The target was a death domain-containing protein from Paraburkholderia, and the sequence used may be just one domain of it. The site lay on its N-terminal helices and the adjoining loops, where hydrophobic side chains sit among charged ones.

Target sequence: MSRQKIADELNELCLALFDGWCERRCVIPLAYLLHVWPIVDATQRSFKRLRDNLRDLECWHLNDLSDEDSGRIRYLLSVLSQQTGSVVSTSTN

Starting minibinder, 64 residues: MRRRRKLSSSAEEAWSRIRKLRPMFKEVLREAEGRDGEGRRELLEESAPEIRRRARLAILLLFS

The predicted pose of the binder on its target:
Amino acid sequence: MSRQKIADELNELCLALFDGWCERRCVIPLAYLLHVWPIVDATQRSFKRLRDNLRDLECWHLNDLSDEDSGRIRYLLSVLSQQTGSVVSTSTN
Amino acid sequence: MRRRRKLSSSAEEAWSRIRKLRPMFKEVLREAEGRDGEGRRELLEESAPEIRRRARLAILLLFS
Repeated sequence: MSRQKIADELNELCLALFDGWCERRCVIPLAYLLHVWPIVDATQRSFKRLRDNLRDLECWHLNDLSDEDSGRIRYLLSVLSQQTGSVVSTSTN
Repeated sequence: MRRRRKLSSSAEEAWSRIRKLRPMFKEVLREAEGRDGEGRRELLEESAPEIRRRARLAILLLFS
């Protein structure tokens, strides 16, 4: 799966968050999201920015997130971790 | 009384702009799915900066 396809998937997952926060008029979560979304290029920098903002949102504003929001954010962070947090230090014996 | 309504009117305008971004972006993602390779990137490069710019302006209105 190419990075571009992963970026497209991330953009769609974030759209679900966007939709819910617009409906509930949640300004703070939207500000966090819209600072880094949508992802235009599938670069480490773009993925890292999205990851960091979602982590900060969860860390500082957990009470503004529904259970469904938190579940989606956790999934997004899992995907982002695979794309950014995988330090390629494969050591063959 | 010249500043009483500025924020609530701006907030409603900002939310209206933010809501409009959703169908725009969803349509772009749909069209990108129908394309591959360079066509997808070209579409996103043309559409996403405009969406992001409008989103930034709308957020600024909410915080002002």

All structures and binding outcomes here were computed, and none was measured. The starting model laid two binder helices across the site. A script chose the substitutions, and each round was compared with the best design so far, called the reference. Substituted residues are always the binder's, and the residues they touch are the target's.

Round 1 combined W15→V and F25→Y in the first helix with L44→S in the second. W15 had rested on target R25, V27 and L30, F25 on N11, W37 and P38, and L44 had only grazed Q4, D8 and V40. The variant ranked lower and could not be placed reliably on the target. Valine covers far less surface than tryptophan, a plausible cause, but the other substitutions may have contributed.

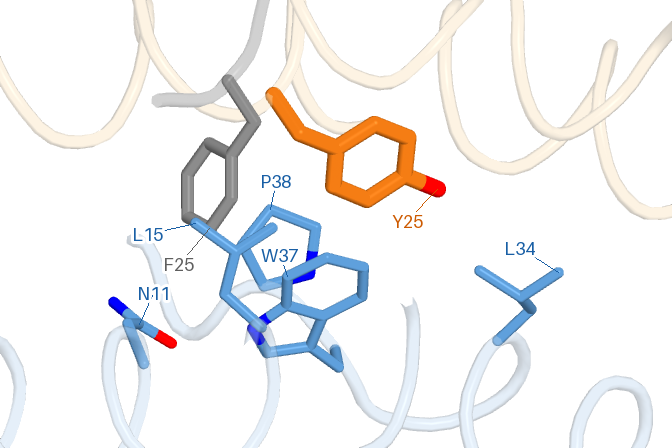
F25→Y with target N11, L15, L34, W37 and P38; in the close-ups, old side chains are gray, new ones orange and target residues blue. In every panel, a dashed line is a polar contact in that particular model; a bond that most other predictions lack is treated as absent in the text.

Round 2 tried F25→I, L29→Y and R40→H. F25 had the contacts just described, L29 lay against target N11 and E12, and R40 touched Q4 and formed a salt bridge with D8. The design scored about level with the reference, which stayed. I25 kept only W37, Y29 kept N11, and H40 had no lasting partner. Apparently this combination could do without both the phenyl ring and the salt bridge, although gains and losses may have cancelled.

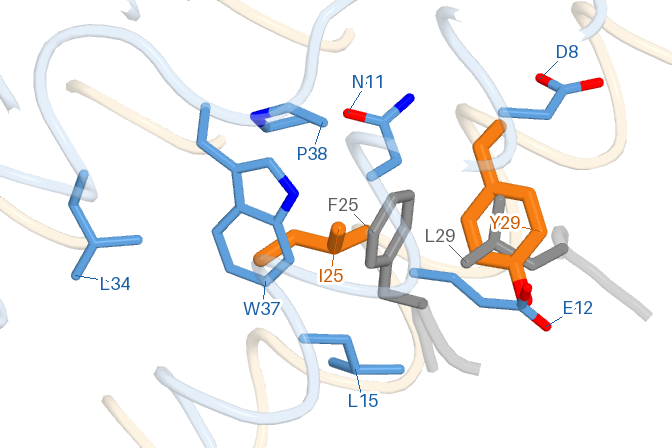
F25→I and L29→Y among target D8, N11, E12, L15, L34, W37 and P38.

In round 3, W15→Q came with K26→F and I51→V. Besides the tryptophan's patch, this involved K26's contact with target L15 and I51's faint one with P38. The result was a poorer predicted binder with no dependable binding geometry. Suspicion again fell on losing the tryptophan, though it had not been changed alone.

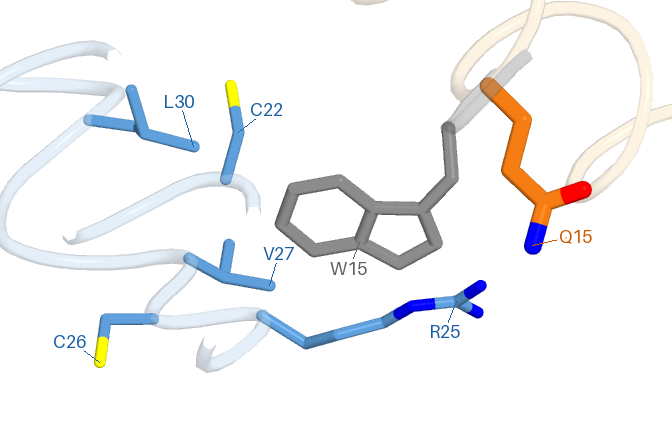
W15→Q, with the variant overlaid on the earlier pose, near target C22, R25, C26, V27 and L30.

Round 4 made only L44→H, at the leucine that skimmed target Q4, D8 and V40. The ranking was essentially unchanged, and the substitution was not kept. H44 made no stable contact. Elsewhere, binder A32 gained a backbone hydrogen bond to target Q4 and binder E33 met D8, while the K26 contact with L15 and the R40 salt bridge disappeared. Those shifts may have offset one another.

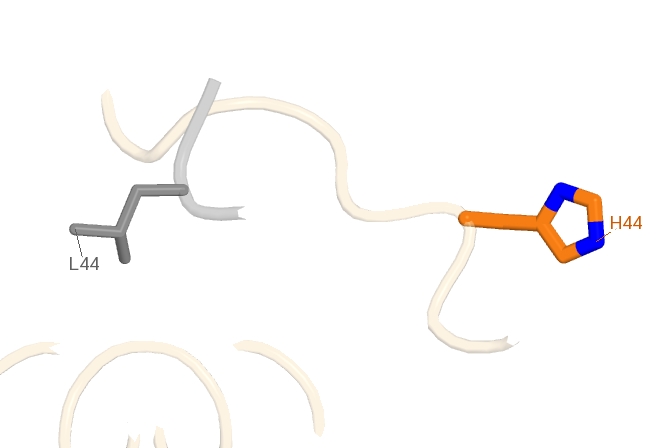
L44→H, with the old binder overlaid on the new pose and no target residue near enough to draw.

Round 5 tested L21→M, where the first helix just brushed target F18. This design ranked higher and became the reference. M21 itself had no consistent contact, but binder I18 now reached target C22, R52 lay on L34, and E45 came near the like-charged D41. The flexible methionine may have let the helices settle differently, though the contacts gave no direct explanation.

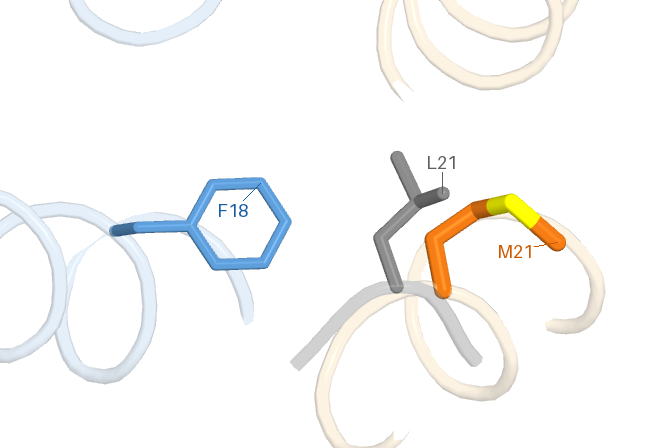
L21→M beside target F18.

E45→P followed in round 6. This second-helix glutamate had leaned on target V40, close to D41. The variant scored below the reference. P45 lost hold of V40, as did neighboring L44, and the R40 salt bridge and I18's contact with C22 went too. New contacts, including binder W15 with target C22 and binder V28 with P38, did not compensate. Proline lacks the backbone NH that helices use for hydrogen bonding, so distortion probably outweighed any relief of charge repulsion.

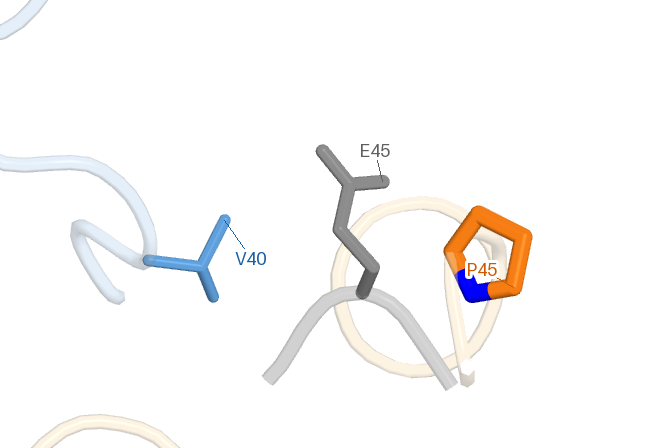
E45→P beside target V40.

Round 7 brought together W15→D, R52→Y and F63→L. W15 had covered target R25, V27 and L30, R52 had lain on L34 near the positive target R49, and F63 had touched V27 and I28. The design ranked far lower, and no convincing complex emerged. Aspartate is a poor match for valine and leucine, even with an arginine nearby, but the blame could not be divided among the substitutions.

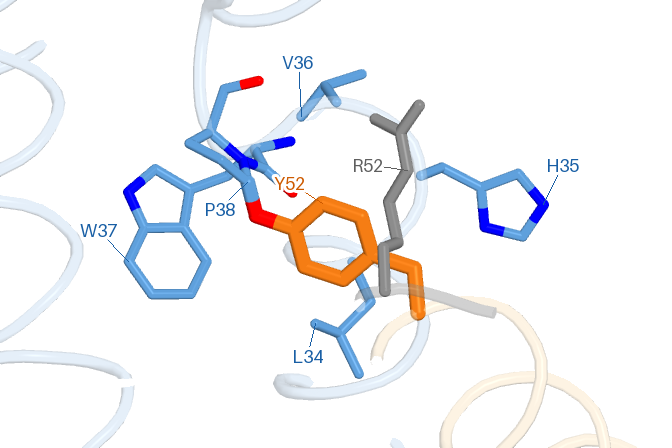
R52→Y near target L34, H35, V36, W37 and P38.

Round 8 changed R41→I in the second helix, where the arginine had only marginal contact with target V40 and D41. It gave a poorer predicted binder whose placement was uncertain. Such light contacts hardly explained that, although a positive charge near D41 may have mattered, and β-branched isoleucine is less favorable in a helix.

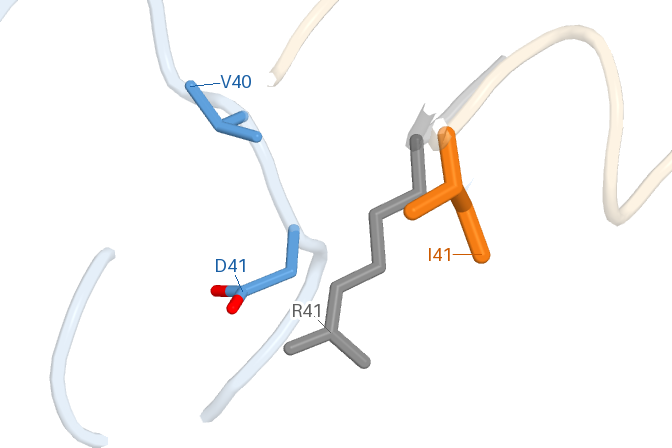
R41→I near target V40 and D41.

Round 9 made E33→S, late in the first helix, at a glutamate with no regular target partner. The variant scored far above the reference and replaced it. S33 only grazed target D8, while binder R52 gained P38, F63 gained A31, and R56 lost H35. The likeliest reason was electrostatic: the target's D8 and E12 make this end of the site acidic, and serine removed a negative charge facing it.

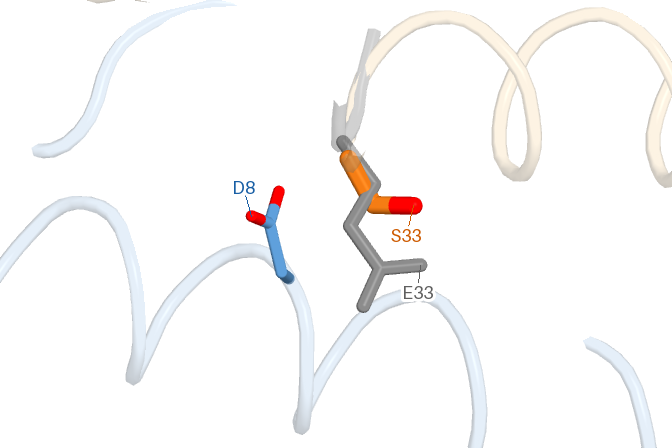
E33→S near target D8.

In round 10 the substitution was F63→Q, near the end of the second helix, where the ring had contacted target V27, I28 and A31. This was a better predicted binder and was carried forward. Q63 retained only V27, so added packing could not account for the gain. Perhaps this partly exposed helix end suited a polar, helix-friendly residue.

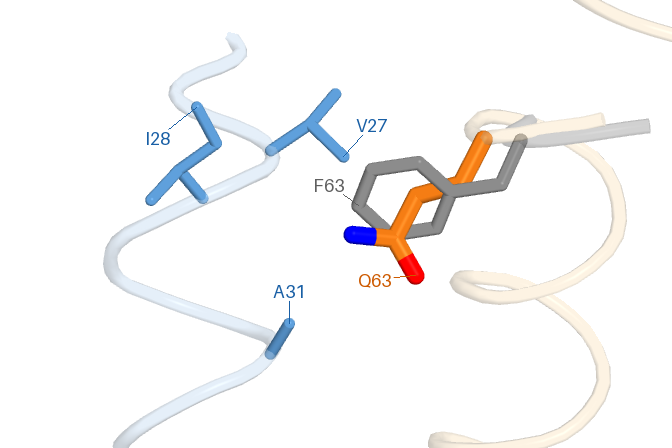
F63→Q with target V27, I28 and A31.

Round 11 applied W15→Q alone, with the tryptophan still seated on target R25, V27 and L30. The design ranked far below the reference and no longer had a credible docked position. This isolated what earlier combinations had suggested. An indole can cover aliphatic side chains while lying against an arginine, and valine, glutamine and aspartate all lack that broad, flat face.

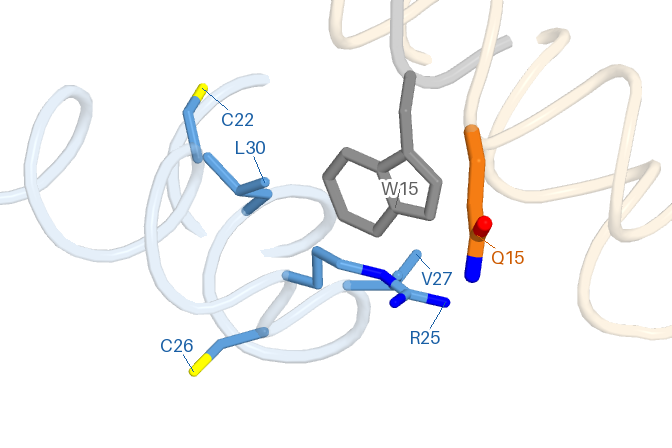
W15→Q with target C22, R25, C26, V27 and L30.

Round 12 combined K6→P in the N-terminal loop with P49→L and I59→V in the second helix. K6 and P49 had made no persistent target contact, while I59 had rested on L30 and A31. The variant ranked higher and took over as the reference. P6 stayed clear of the target, L49 reached V40, and V59 kept only A31. Binder L29 also gained P38, and R35 and R40 formed backbone hydrogen bonds with target Q4 and V40, respectively. Replacing a helical proline with a leucine that could meet V40 was an appealing explanation, but no variant separated it from the others.

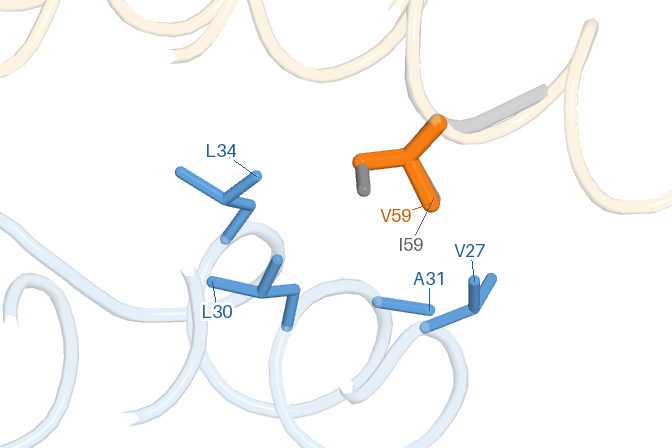
I59→V with target V27, L30, A31 and L34.

Round 13 tried R41→Y, at an arginine that by then formed a salt bridge with target D41. It scored below the reference. Y41 found no steady partner, and other contacts were reshuffled, with binder R35 and R40 losing target Q4 and A32 gaining it. Both uncharged replacements at position 41 had now fared worse, suggesting that a positive charge belonged opposite D41.

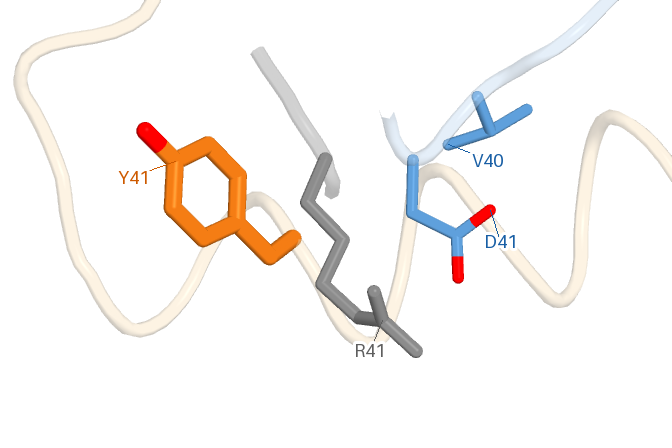
R41→Y near target V40 and D41.

Round 14 grouped M1→N, R22→Y and A48→G. M1 had been free of the target, R22 in the first helix had touched F18 and C22 and paired with D19, and A48 in the second had sat against P38. The combination was a better predicted binder and became the reference. N1 remained free, Y22 spread over target L15, F18 and D19, G48 scarcely reached P38, and binder L29 lost P38. Aromatic packing may have more than repaid the lost salt bridge, but the gain belonged to the whole set.

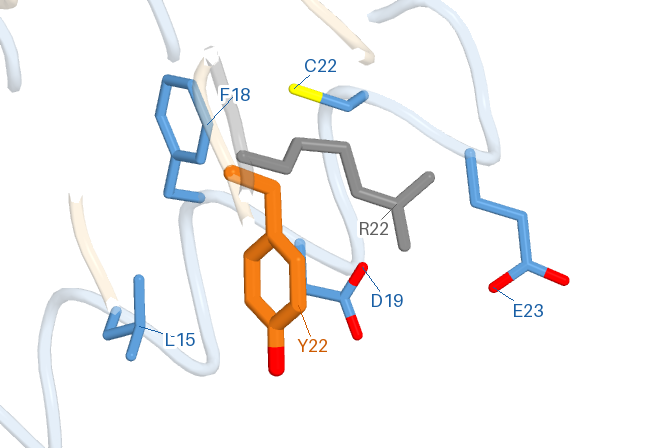
R22→Y with target L15, F18, D19, C22 and E23.

R19→W was the substitution in round 15. This first-helix arginine had stood close to the like-charged target R25. The variant ranked far lower, with no trustworthy pose. Removing a repulsion should have helped, so the contacts did not explain it. The bulky ring may have crowded the site, or the arginine may have been useful near target E23.

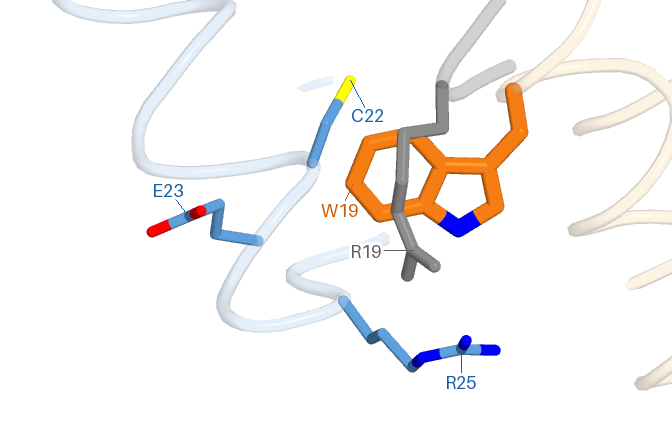
R19→W near target C22, E23 and R25.

Round 16 made E12→Y, I18→L and R52→E. Binder E12 had formed a salt bridge with target R25, I18 had touched F18, and R52 had stretched across L34 and P38. The design scored far below the reference, and its position on the target was unresolved. A lost ion pair, a reshaped hydrophobic contact and a charge reversal could each have contributed.

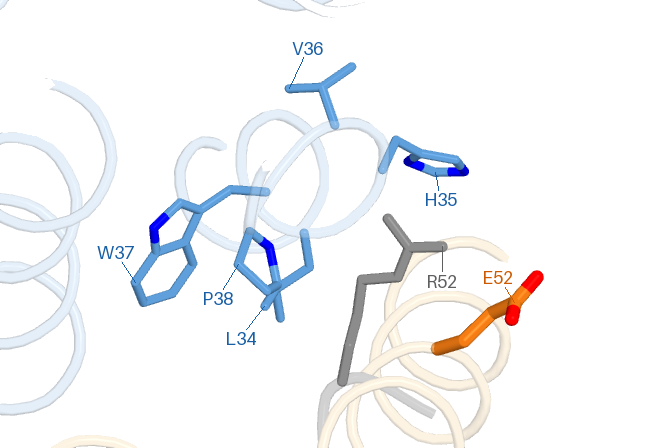
R52→E near target L34, H35, V36, W37 and P38.

Round 17 tested L29→M, where the leucine lay on target N11 and L15. It was neither a better nor a poorer predicted binder, and leucine stayed. M29 kept both partners and added W37. Together with the earlier tyrosine variant, this suggested a position tolerant of several sizable, uncharged side chains.

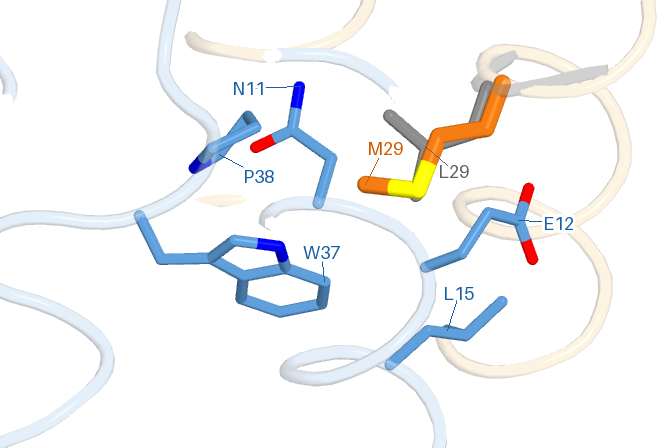
L29→M with target N11, E12, L15, W37 and P38.

The best design overall came from round 14. It carried M1→N, K6→P, L21→M, R22→Y, E33→S, A48→G, P49→L, I59→V and F63→Q, ranked far higher than the start, and had a confidently predicted interface.

Final sequence: NRRRRPLSSSAEEAWSRIRKMYPMFKEVLREASGRDGEGRRELLEESGLEIRRRARLAVLLLQS

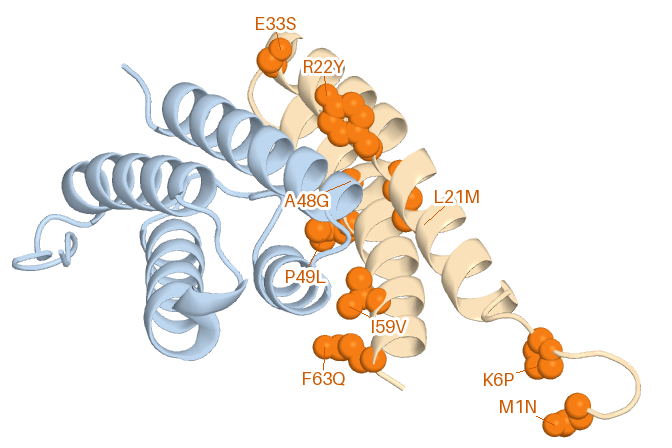
The final complex, with the target pale blue, the binder pale orange and side chains that differ from the start as orange spheres.

For this target, the predictions favored keeping tryptophan at binder position 15, over target R25, V27 and L30. In the best model, hydrophobic coverage continued along the first helix, with I18 and Y22 on target F18, F25 against F18, L34, W37 and P38, and L29 on L15. Positions 25 and 29 appeared to allow some variation. The second helix placed L44 and L49 on target V40, R52 and A55 on L34, and V59 and L62 on A31 and V27, respectively, with glutamine preferred to phenylalanine at 63.

Around that core, the predictions favored arginine at 41 and a small neutral residue at 33, facing the target's acidic D41 and D8. Binder E12 and R40 also paired with target R25 and D8, though neither was tested alone. The changes to avoid were a smaller or polar residue at 15, tryptophan at 19, proline at 45, and trading away the positive charge at 41.